# A nanobody against tagatose-bisphosphate aldolase

The surface this nanobody covers is largely helical, with acidic side chains at one end and tyrosines, lysines and a hydrophobic patch further along. It belongs to tagatose-bisphosphate aldolase from Metabacillus, and the sequence here may be just one domain of that enzyme. All structures and binding effects below are computed predictions, not measurements.

Target sequence: MVLHGGSGTPEEKILECIENGICKINVNTEISQYTVGKLAELLQAEPNMHLSKLSLIATDYVSEVVYKYIKLFSN

Starting nanobody: EVQLQASGGGLVQAGGSLRLSCAASGSLDDMNLFAWYRQSPGKERELVAKSNQFVSVYADSVKGRFTISNDAAKNTVDLQMNSLKPEDTAVYYCNALRFHVVGGRAVDYEVWGQGTQVTVSS

The predicted pose of the binder on its target:
């Protein structure tokens, strides 16, 4: 495992957590469950949404999970 | 609009324990991160503990002694403080953060509670 800076940027701390295996399992599962759940809600409200718009919104949902961990390790 | 209220502070002898609670006026389910901060006289406010639903981080000075947790039944975020030291004397503040990503940009909303005094005597 290669450590990225120790007490460095939040991104480096997230990578370290993922490299140790604990965050990798939780984060991958969290991304999938959160994103699919939010997309299901969205499609029930807007069943005729264009695929390109749906795809852009999906990336925002994925980013929300990543950002949560960035904010957790910020400071 | 969520409002936070910290409670549970008091006077305790070194080696003792206290449990702080951060009660919310609305549902905590919409919040992404919770934190406890503290401020001693003449010092800057410092992070004590921060948590999302799955992972918690702690300041080095409190690791192994303090635990942040959610209590869904009481709608609180709690800080269990064990093995207290005089250096832990401070006003403790709770904090919650809600955010979303829209078009690749994070939009943050932050809420602070009023502080609760913790005093640890030798």
């Amino acid at each position: 495992m290669v450590l990225h800076g120790g007490s460095g940027t939040p991104e480096e701390k997230i990578l370290e957590c993922i490299e140790n295996g604990i965050c990798k399992i939780n984060v991958n599962t969290e991304i999938s469950q959160y994103t699919v759940g939010k997309l299901a809600e969205l499609l029930q409200a807007e069943p005729n949404m264009h695929l390109s718009k749906l795809s852009l919104i999906a990336t925002d949902y994925v980013s929300e999970v990543v950002y949560k961990y960035i904010k957790l390790f910020s400071n | 609009e969520v409002q936070l209220q910290a409670s549970g502070g008091g006077l305790v002898q070194a080696g003792g324990s206290l449990r702080l609670s951060c009660a919310a006026s609305g549902s905590l389910d919409d919040m992404n991160l919770f934190a406890w901060y503290r401020q001693s006289p003449g010092k800057e406010r410092e992070l004590v503990a921060k948590s999302n639903q799955f992972v918690s981080v702690y300041a080095d000075s409190v690791k192994g002694r303090f635990t942040i947790s959610n209590d869904a039944a009481k709608n609180t975020v709690d800080l269990q403080m064990n093995s207290l030291k005089p250096e832990d004397t401070a006003v403790y503040y709770c904090n919650a953060l809600r955010f979303h990503v829209v078009g690749g940009r994070a939009v943050d909303y932050e809420v602070w509670g009023q502080g609760t005094q913790v005093t640890v005597s030798s």

Numbering runs sequentially along each chain, without an antibody scheme. The binder's CDR3 loop lies along target Asp60, Ser63, Glu64 and Tyr67, while CDR1 and CDR2 meet target Lys68, Tyr69, Lys71, Leu72 and Phe73.

Each step makes several substitutions in the current lead, initially the starting nanobody. They are carried forward only if the variant is predicted to bind better.

## Step 1

Is the Leu33→Asp + Asn52→Ile + Asp108→Leu variant a poorer binder than the current lead?

Result: Yes, a far poorer binder in the prediction.

No reliable pose emerges, so only the old contacts can guide us. Binder Leu33 rests on target Lys71 and Leu72, Asn52 on target Lys68, and Asp108 hydrogen-bonds to target Tyr67. Putting charge into a nonpolar contact could be costly, as could removing that bond's acceptor.

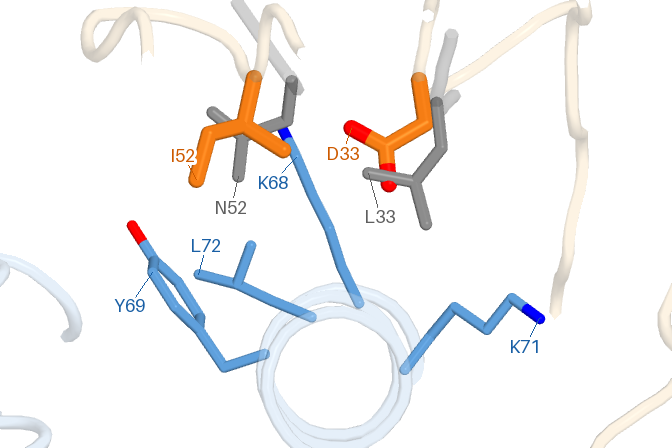
Asn52→Ile and Leu33→Asp, with old side chains gray, new ones orange, and target Lys68, Tyr69, Lys71 and Leu72 blue. Throughout, dashed lines are the polar contacts of just the one model drawn; the text counts only contacts that most of the models share.

## Step 2

Is Leu33→Lys + Phe54→Leu + Asp108→Ser better, worse or the same for binding?

Result: Predicted to be much worse.

The variant cannot be placed with confidence. Binder Phe54 in CDR2 only grazes the target, so suspicion falls on the other two: lysine brings positive charge beside target Lys71, and serine may be too short to reach target Tyr67.

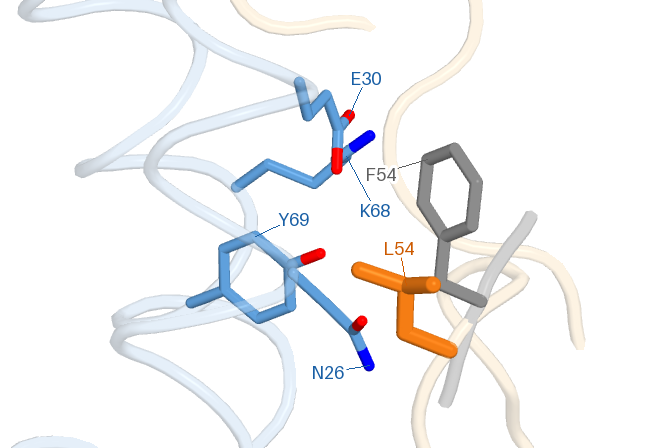
Phe54→Leu with target Asn26, Glu30, Lys68 and Tyr69.

## Step 3

What does Leu33→Met + Ser51→Gly + Phe54→Ile do to the interaction?

Result: Nothing notable; the modelled interaction holds.

Binder Met33, flexible and nonpolar, covers target Lys71 and Leu72 as leucine does. Positions 51 and 54 in CDR2 make only glancing contact before and after, which may explain their tolerance.

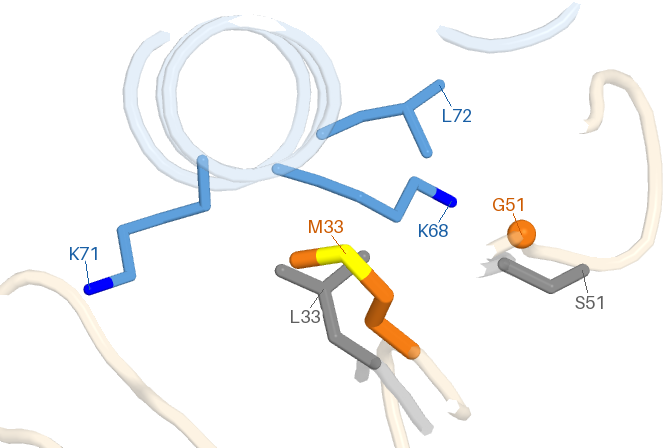
Leu33→Met and Ser51→Gly with target Lys68, Lys71 and Leu72.

## Step 4

Does Leu33→Gln + Val57→Phe + Asp108→Ser give better affinity than the current lead has?

Result: No, far poorer predicted affinity.

No convincing complex forms in the model. Binder Val57 sits against target Leu72 and Phe73, where an aromatic ring may not fit. Glutamine also makes position 33 polar, and position 108 again loses its carboxylate.

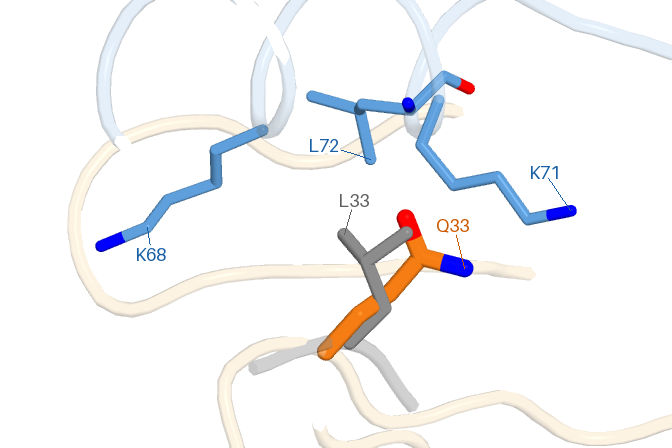
Leu33→Gln with target Lys68, Lys71 and Leu72.

## Step 5

Does Lys50→Val + Gly103→Arg + Ala106→Val damage binding?

Result: It does; predicted binding suffers severely.

Binder Lys50 in CDR2 hydrogen-bonds to the backbone of target Lys71 and Ser74, something a valine side chain cannot do. The CDR3 substitutions add bulk where Gly103 meets target Asp60 and Ala106 meets target Tyr67. Without a trustworthy pose, the cause stays open.

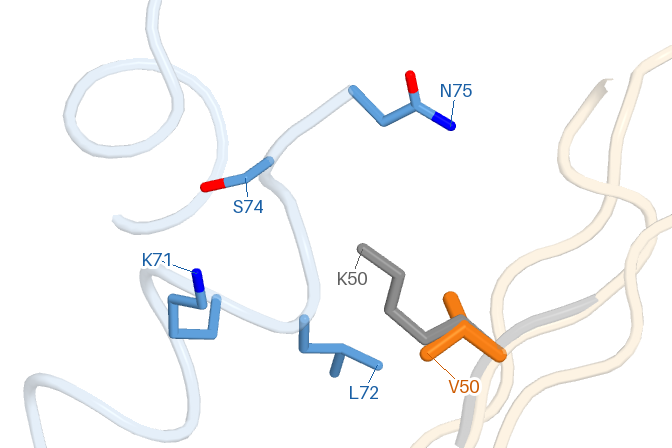
Lys50→Val, laid onto the earlier pose, with target Lys71, Leu72, Ser74 and Asn75.

## Step 6

How should we characterise the effect of Asn32→Glu + Val57→Leu + Asp108→Ile?

Result: Strongly unfavourable: computed binding suffers.

The binding mode becomes uncertain. Binder Asn32 in CDR1 only brushes target Lys68, but leucine reshapes the contact with target Leu72 and Phe73, and isoleucine cannot hydrogen-bond to target Tyr67. Every large loss at a step that changes Asp108 has other substitutions alongside, so we cannot single it out.

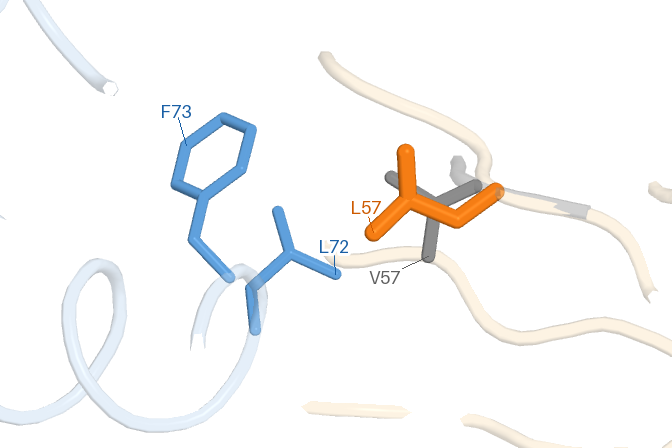
Val57→Leu with target Leu72 and Phe73.

## Step 7

Is the Leu33→Asp + His100→Thr + Val101→His variant a poorer binder than the current lead?

Result: Yes, it is predicted to be much poorer.

Binder His100 is peripheral, but Val101 nestles against target Asp60, Ser63 and Glu64, with a backbone hydrogen bond to Glu64. A polar ring may fit badly there, although the pose is too uncertain to tell and Asp33 is another suspect.

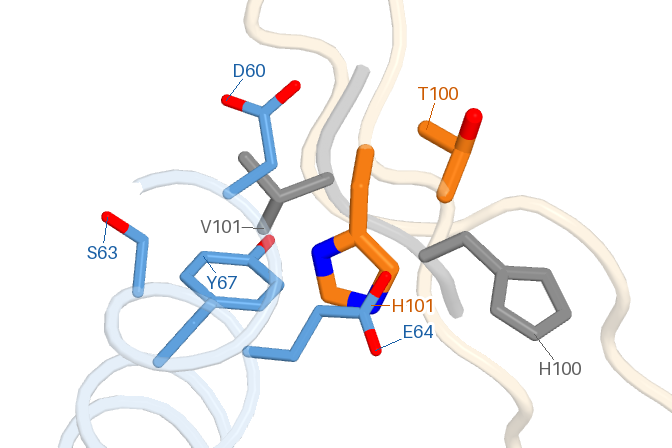
Val101→His and His100→Thr, laid onto the earlier pose, with target Asp60, Ser63, Glu64 and Tyr67.

## Step 8

Is Leu33→Ile + Val101→Asp + Asp108→Ser better, worse or the same for binding?

Result: Far worse, by prediction.

Isoleucine keeps binder position 33 hydrophobic, yet no dependable pose appears. Aspartate at 101 would sit between target Asp60 and Glu64, inviting repulsion, while Ser108 may give up the bond to target Tyr67.

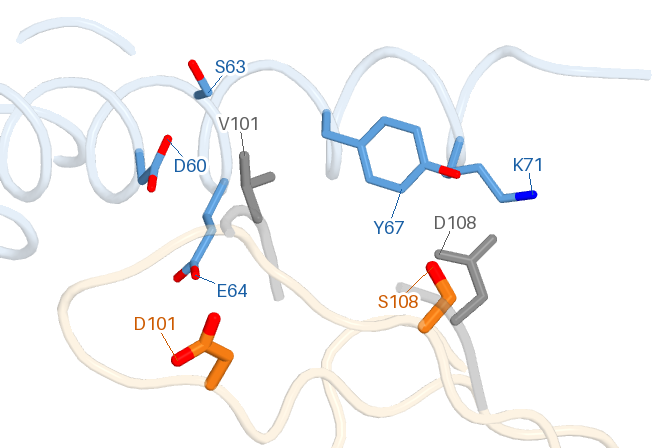
Val101→Asp and Asp108→Ser, laid onto the earlier pose, with target Asp60, Ser63, Glu64, Tyr67 and Lys71.

## Step 9

What does Asn52→Tyr + Val102→Asn + Ala106→Gly do to the interaction?

Result: It greatly loosens the modelled interaction.

With no settled pose, we can only infer why. Tyrosine may crowd target Lys68, and glycine removes the methyl group resting on target Tyr67 while making CDR3 more flexible. Binder Val102 has just a slight contact with target Asp60 to lose.

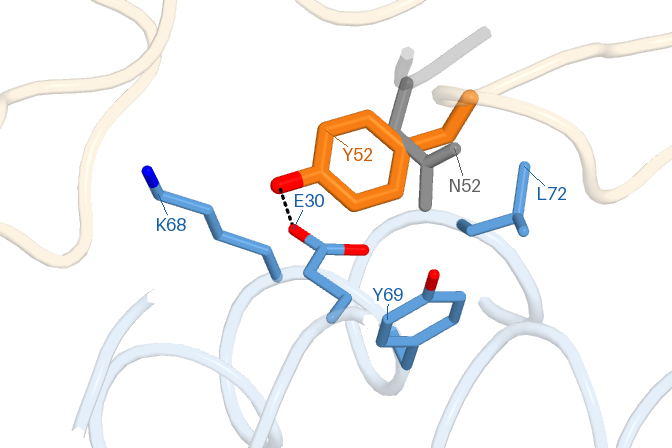
Asn52→Tyr with target Glu30, Lys68, Tyr69 and Leu72.

## Step 10

Does Asn52→Gln + Val101→His + Gly104→Lys give better affinity?

Result: No, much poorer expected affinity.

Binder Gly104 hydrogen-bonds through its backbone to target Asp60. Lysine looks complementary to that acid, but might disturb a turn that suits glycine. His101 returns and the side chain facing target Lys68 lengthens, and no credible pose separates these effects.

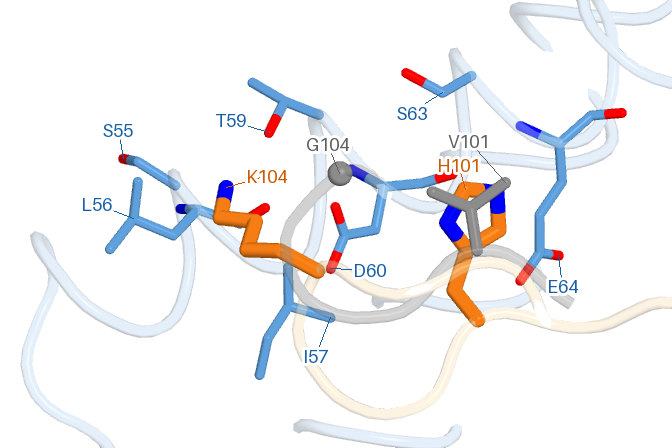
Val101→His and Gly104→Lys, laid onto the earlier pose, with target Leu56, Asp60, Ser63 and Glu64.

## Step 11

Does Ser51→Ala + Phe99→Tyr + His100→Asn damage binding?

Result: It does; predicted binding plainly suffers.

Binder Phe99 lies across target Glu64, Tyr67 and Lys68, whereas the other two positions hardly reach the target. Tyrosine's extra hydroxyl may be awkward in that seat, though the variant's placement is too doubtful to show it.

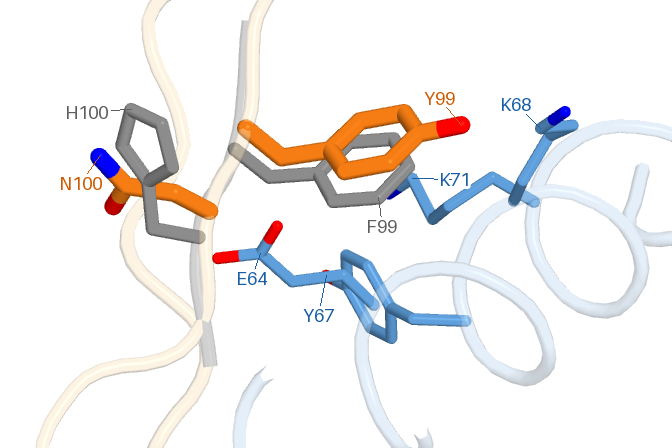
Phe99→Tyr and His100→Asn with target Glu64, Tyr67, Lys68 and Lys71.

## Step 12

How should we characterise the effect of Val101→Ile + Ala106→Pro + Asp108→Glu?

Result: Favourable: predicted binding improves, and this variant becomes the current lead.

Binder Ile101 keeps valine's contacts and extends to target Tyr67. Pro106 still rests on that ring and may stiffen CDR3. Glu108 retains the hydrogen bond to target Tyr67 and, one carbon longer, adds a salt bridge to target Lys71. Any of the three may contribute.

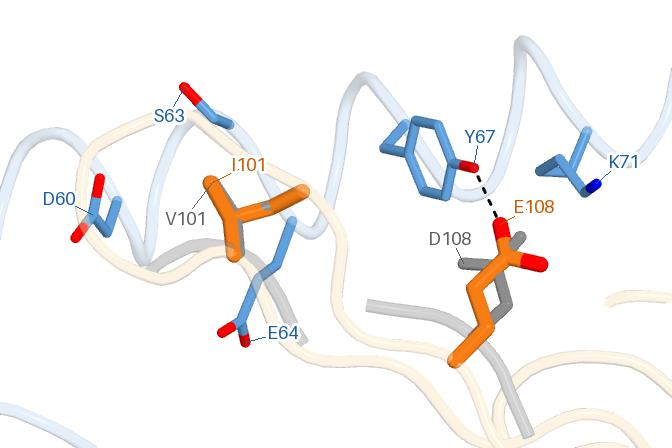
Val101→Ile and Asp108→Glu with target Asp60, Ser63, Glu64, Tyr67 and Lys71.

## Step 13

Is the Asn32→Thr + Phe54→Leu + Ile101→Ala variant a poorer binder than the current lead?

Result: Yes, a poorer binder in the model.

Binder Ala101 keeps the backbone bond but no longer reaches target Ser63 or Tyr67. Phe54, which in this lead leans on target Glu30, gives way to a leucine that merely skims it, and Thr32 has no lasting contact. Binder Phe99 also loses target Glu64, and Asn52 loses target Tyr69. New contacts from binder Met31 to target Tyr34, Glu64 and Val65 apparently fail to compensate.

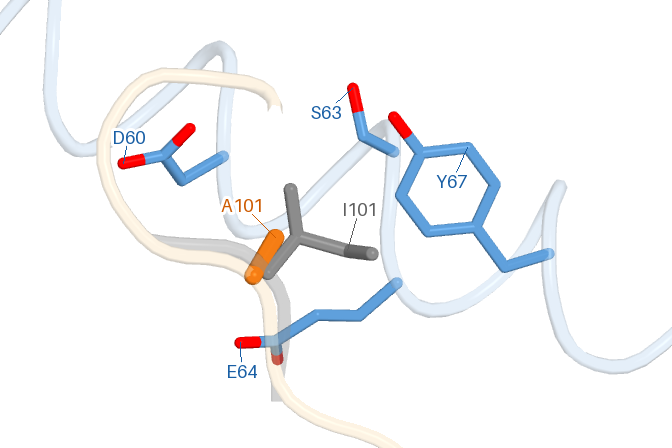
Ile101→Ala with target Asp60, Ser63, Glu64 and Tyr67.

## Step 14

Is Leu97→Glu + Ile101→His + Glu108→Trp better, worse or the same for binding?

Result: Much worse, the prediction says.

Tryptophan cannot replace the salt bridge from binder Glu108 to target Lys71, and histidine again displaces an aliphatic side chain at 101. Glu97 could in principle pair with that lysine, which Leu97 grazes, but there is no reliable pose to support this.

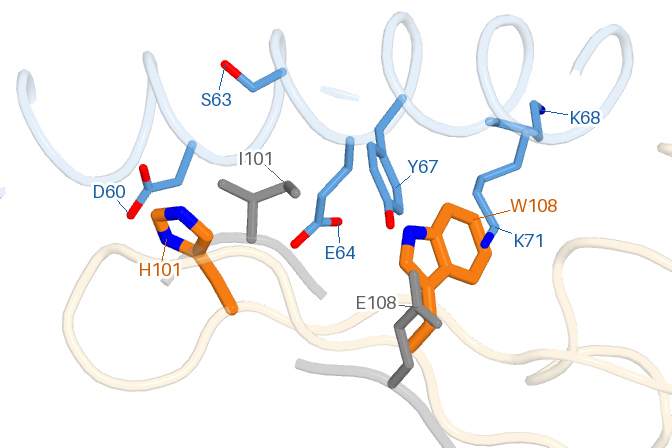
Ile101→His and Glu108→Trp, laid onto the earlier pose, with target Asp60, Glu64, Tyr67 and Lys71.

## Step 15

What does Lys50→Val + Asn52→Val + Glu108→Asp do to the interaction?

Result: It sharply loosens the predicted interaction.

No clear pose survives. Asp108 serves in the starting design, so reverting to it seems insufficient as an explanation. Likelier causes are the loss of binder Lys50's bonds to the target backbone, or a branched, nonpolar Val52 beside target Lys68 and Tyr69.

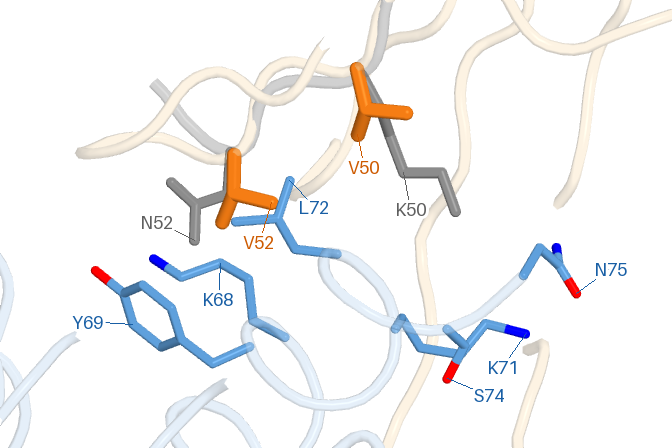
Lys50→Val and Asn52→Val, laid onto the earlier pose, with target Lys68, Tyr69, Lys71, Leu72 and Ser74.

## Step 16

Does Phe54→Tyr + Val55→Ile + His100→Asn give better affinity?

Result: No, about equal predicted affinity.

Binder Tyr54 stays on target Glu30. Ile55 adds target Leu3 and Phe73 to valine's Tyr69 and Leu72, and Asn100 hydrogen-bonds to target Glu64, while binder Asn52 loses target Tyr69. The contacts do not explain why these additions bring no gain. Tolerance of Asn100 here does strengthen the suspicion of Tyr99 in step 11.

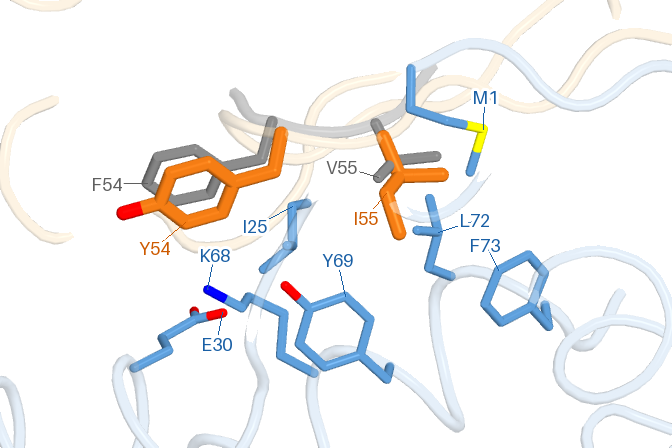
Val55→Ile and Phe54→Tyr with target Glu30, Tyr69, Leu72 and Phe73.

## Step 17

Does Asn32→Lys + Asn52→Asp + Gln53→Gly damage binding?

Result: It doesn't; computed binding improves, and this variant becomes the current lead.

Binder Asp52, similar in size to asparagine, forms a salt bridge with target Lys68. That plausibly outweighs its nearness to the like-charged target Glu30, and the lost packing of binder Phe54 on Glu30 and of Val55 on target Tyr69. Lys32 only brushes target Tyr34 and Lys68, and position 53 makes no steady contact, but either could act through loop shape.

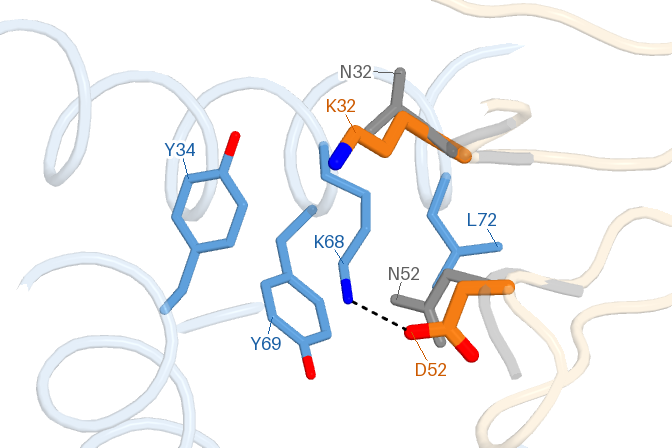
Asn52→Asp and Asn32→Lys with target Tyr34, Lys68, Tyr69 and Leu72.

## Step 18

How should we characterise the effect of Phe54→Leu + Ile101→Pro + Gly103→Ala?

Result: Strongly unfavourable: modelled binding suffers.

Proline has no backbone NH, and binder Pro101 loses the hydrogen bond to target Glu64 along with packing on target Ser63 and Tyr67. Positions 103 and 104 both lose their backbone bonds to target Asp60, suggesting that the CDR3 tip shifts. Leu54 makes no lasting contact, and binder Val55 leaves target Met1.

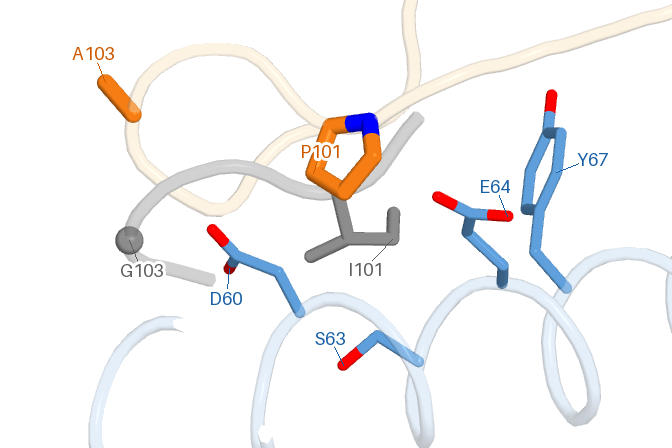
Ile101→Pro and Gly103→Ala with target Asp60, Ser63, Glu64 and Tyr67.

## Step 19

Is the Leu33→Ile + Val55→Ile + Gly103→Tyr variant a poorer binder than the current lead?

Result: No, an equivalent binder by prediction.

Binder Ile33 keeps leucine's contacts, and Ile55 trades target Met1 for Tyr69 and Phe73. Binder Lys50 gains a bond to the backbone of target Leu72. Tyr103 touches target Leu56 and preserves the backbone bond to target Asp60. Position 103 can therefore carry a side chain, which points towards Pro101 as the trouble in step 18.

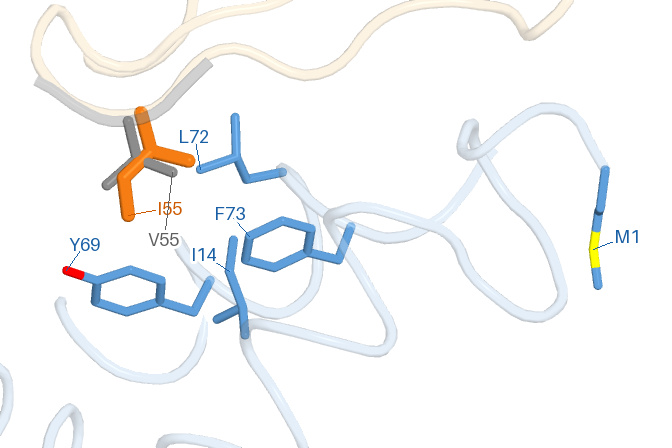
Val55→Ile with target Met1, Tyr69, Leu72 and Phe73.

## What this target wants from a binder

The best design overall comes from step 17 and carries Asn32→Lys + Asn52→Asp + Gln53→Gly + Val101→Ile + Ala106→Pro + Asp108→Glu. It is predicted to bind far better than the start, with moderate confidence in its interface. At the edge, binder Tyr58 and framework Lys63 also touch target Val2 and His4.

Final nanobody: EVQLQASGGGLVQAGGSLRLSCAASGSLDDMKLFAWYRQSPGKERELVAKSDGFVSVYADSVKGRFTISNDAAKNTVDLQMNSLKPEDTAVYYCNALRFHIVGGRPVEYEVWGQGTQVTVSS

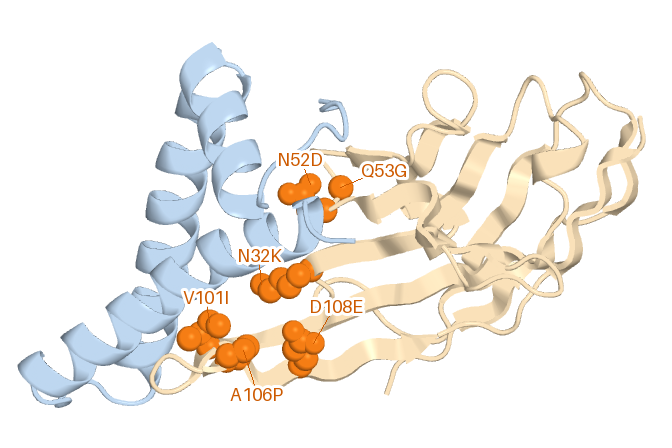
The whole final complex, with the target pale blue, the binder pale orange and side chains that differ from the start as orange spheres.

Because substitutions always come in groups, preferences at single positions are inferences. The predictions favour acidic side chains facing the target's lysines: binder Asp52 for target Lys68, and Glu108 for target Lys71 and Tyr67. They favour binder Phe99, Ile101 and Pro106 packed around target Tyr67, with the backbone at binder positions 101, 103 and 104 free to bond to target Glu64 and Asp60.

Around target Leu72, they favour medium-sized nonpolar side chains on the binder: leucine, methionine or isoleucine at 33, valine or isoleucine at 55, and valine at 57. Binder Lys50 completes this end by bonding to the target backbone.

They weigh against polar or charged residues at binder position 33, loss of Lys50, larger or nonpolar residues at 52, extra bulk at 57, tyrosine at 99, and histidine, aspartate, alanine or proline at 101. Replacing either Gly104 or the acid at 108 with a different kind of side chain also appears only in variants predicted to bind much more weakly.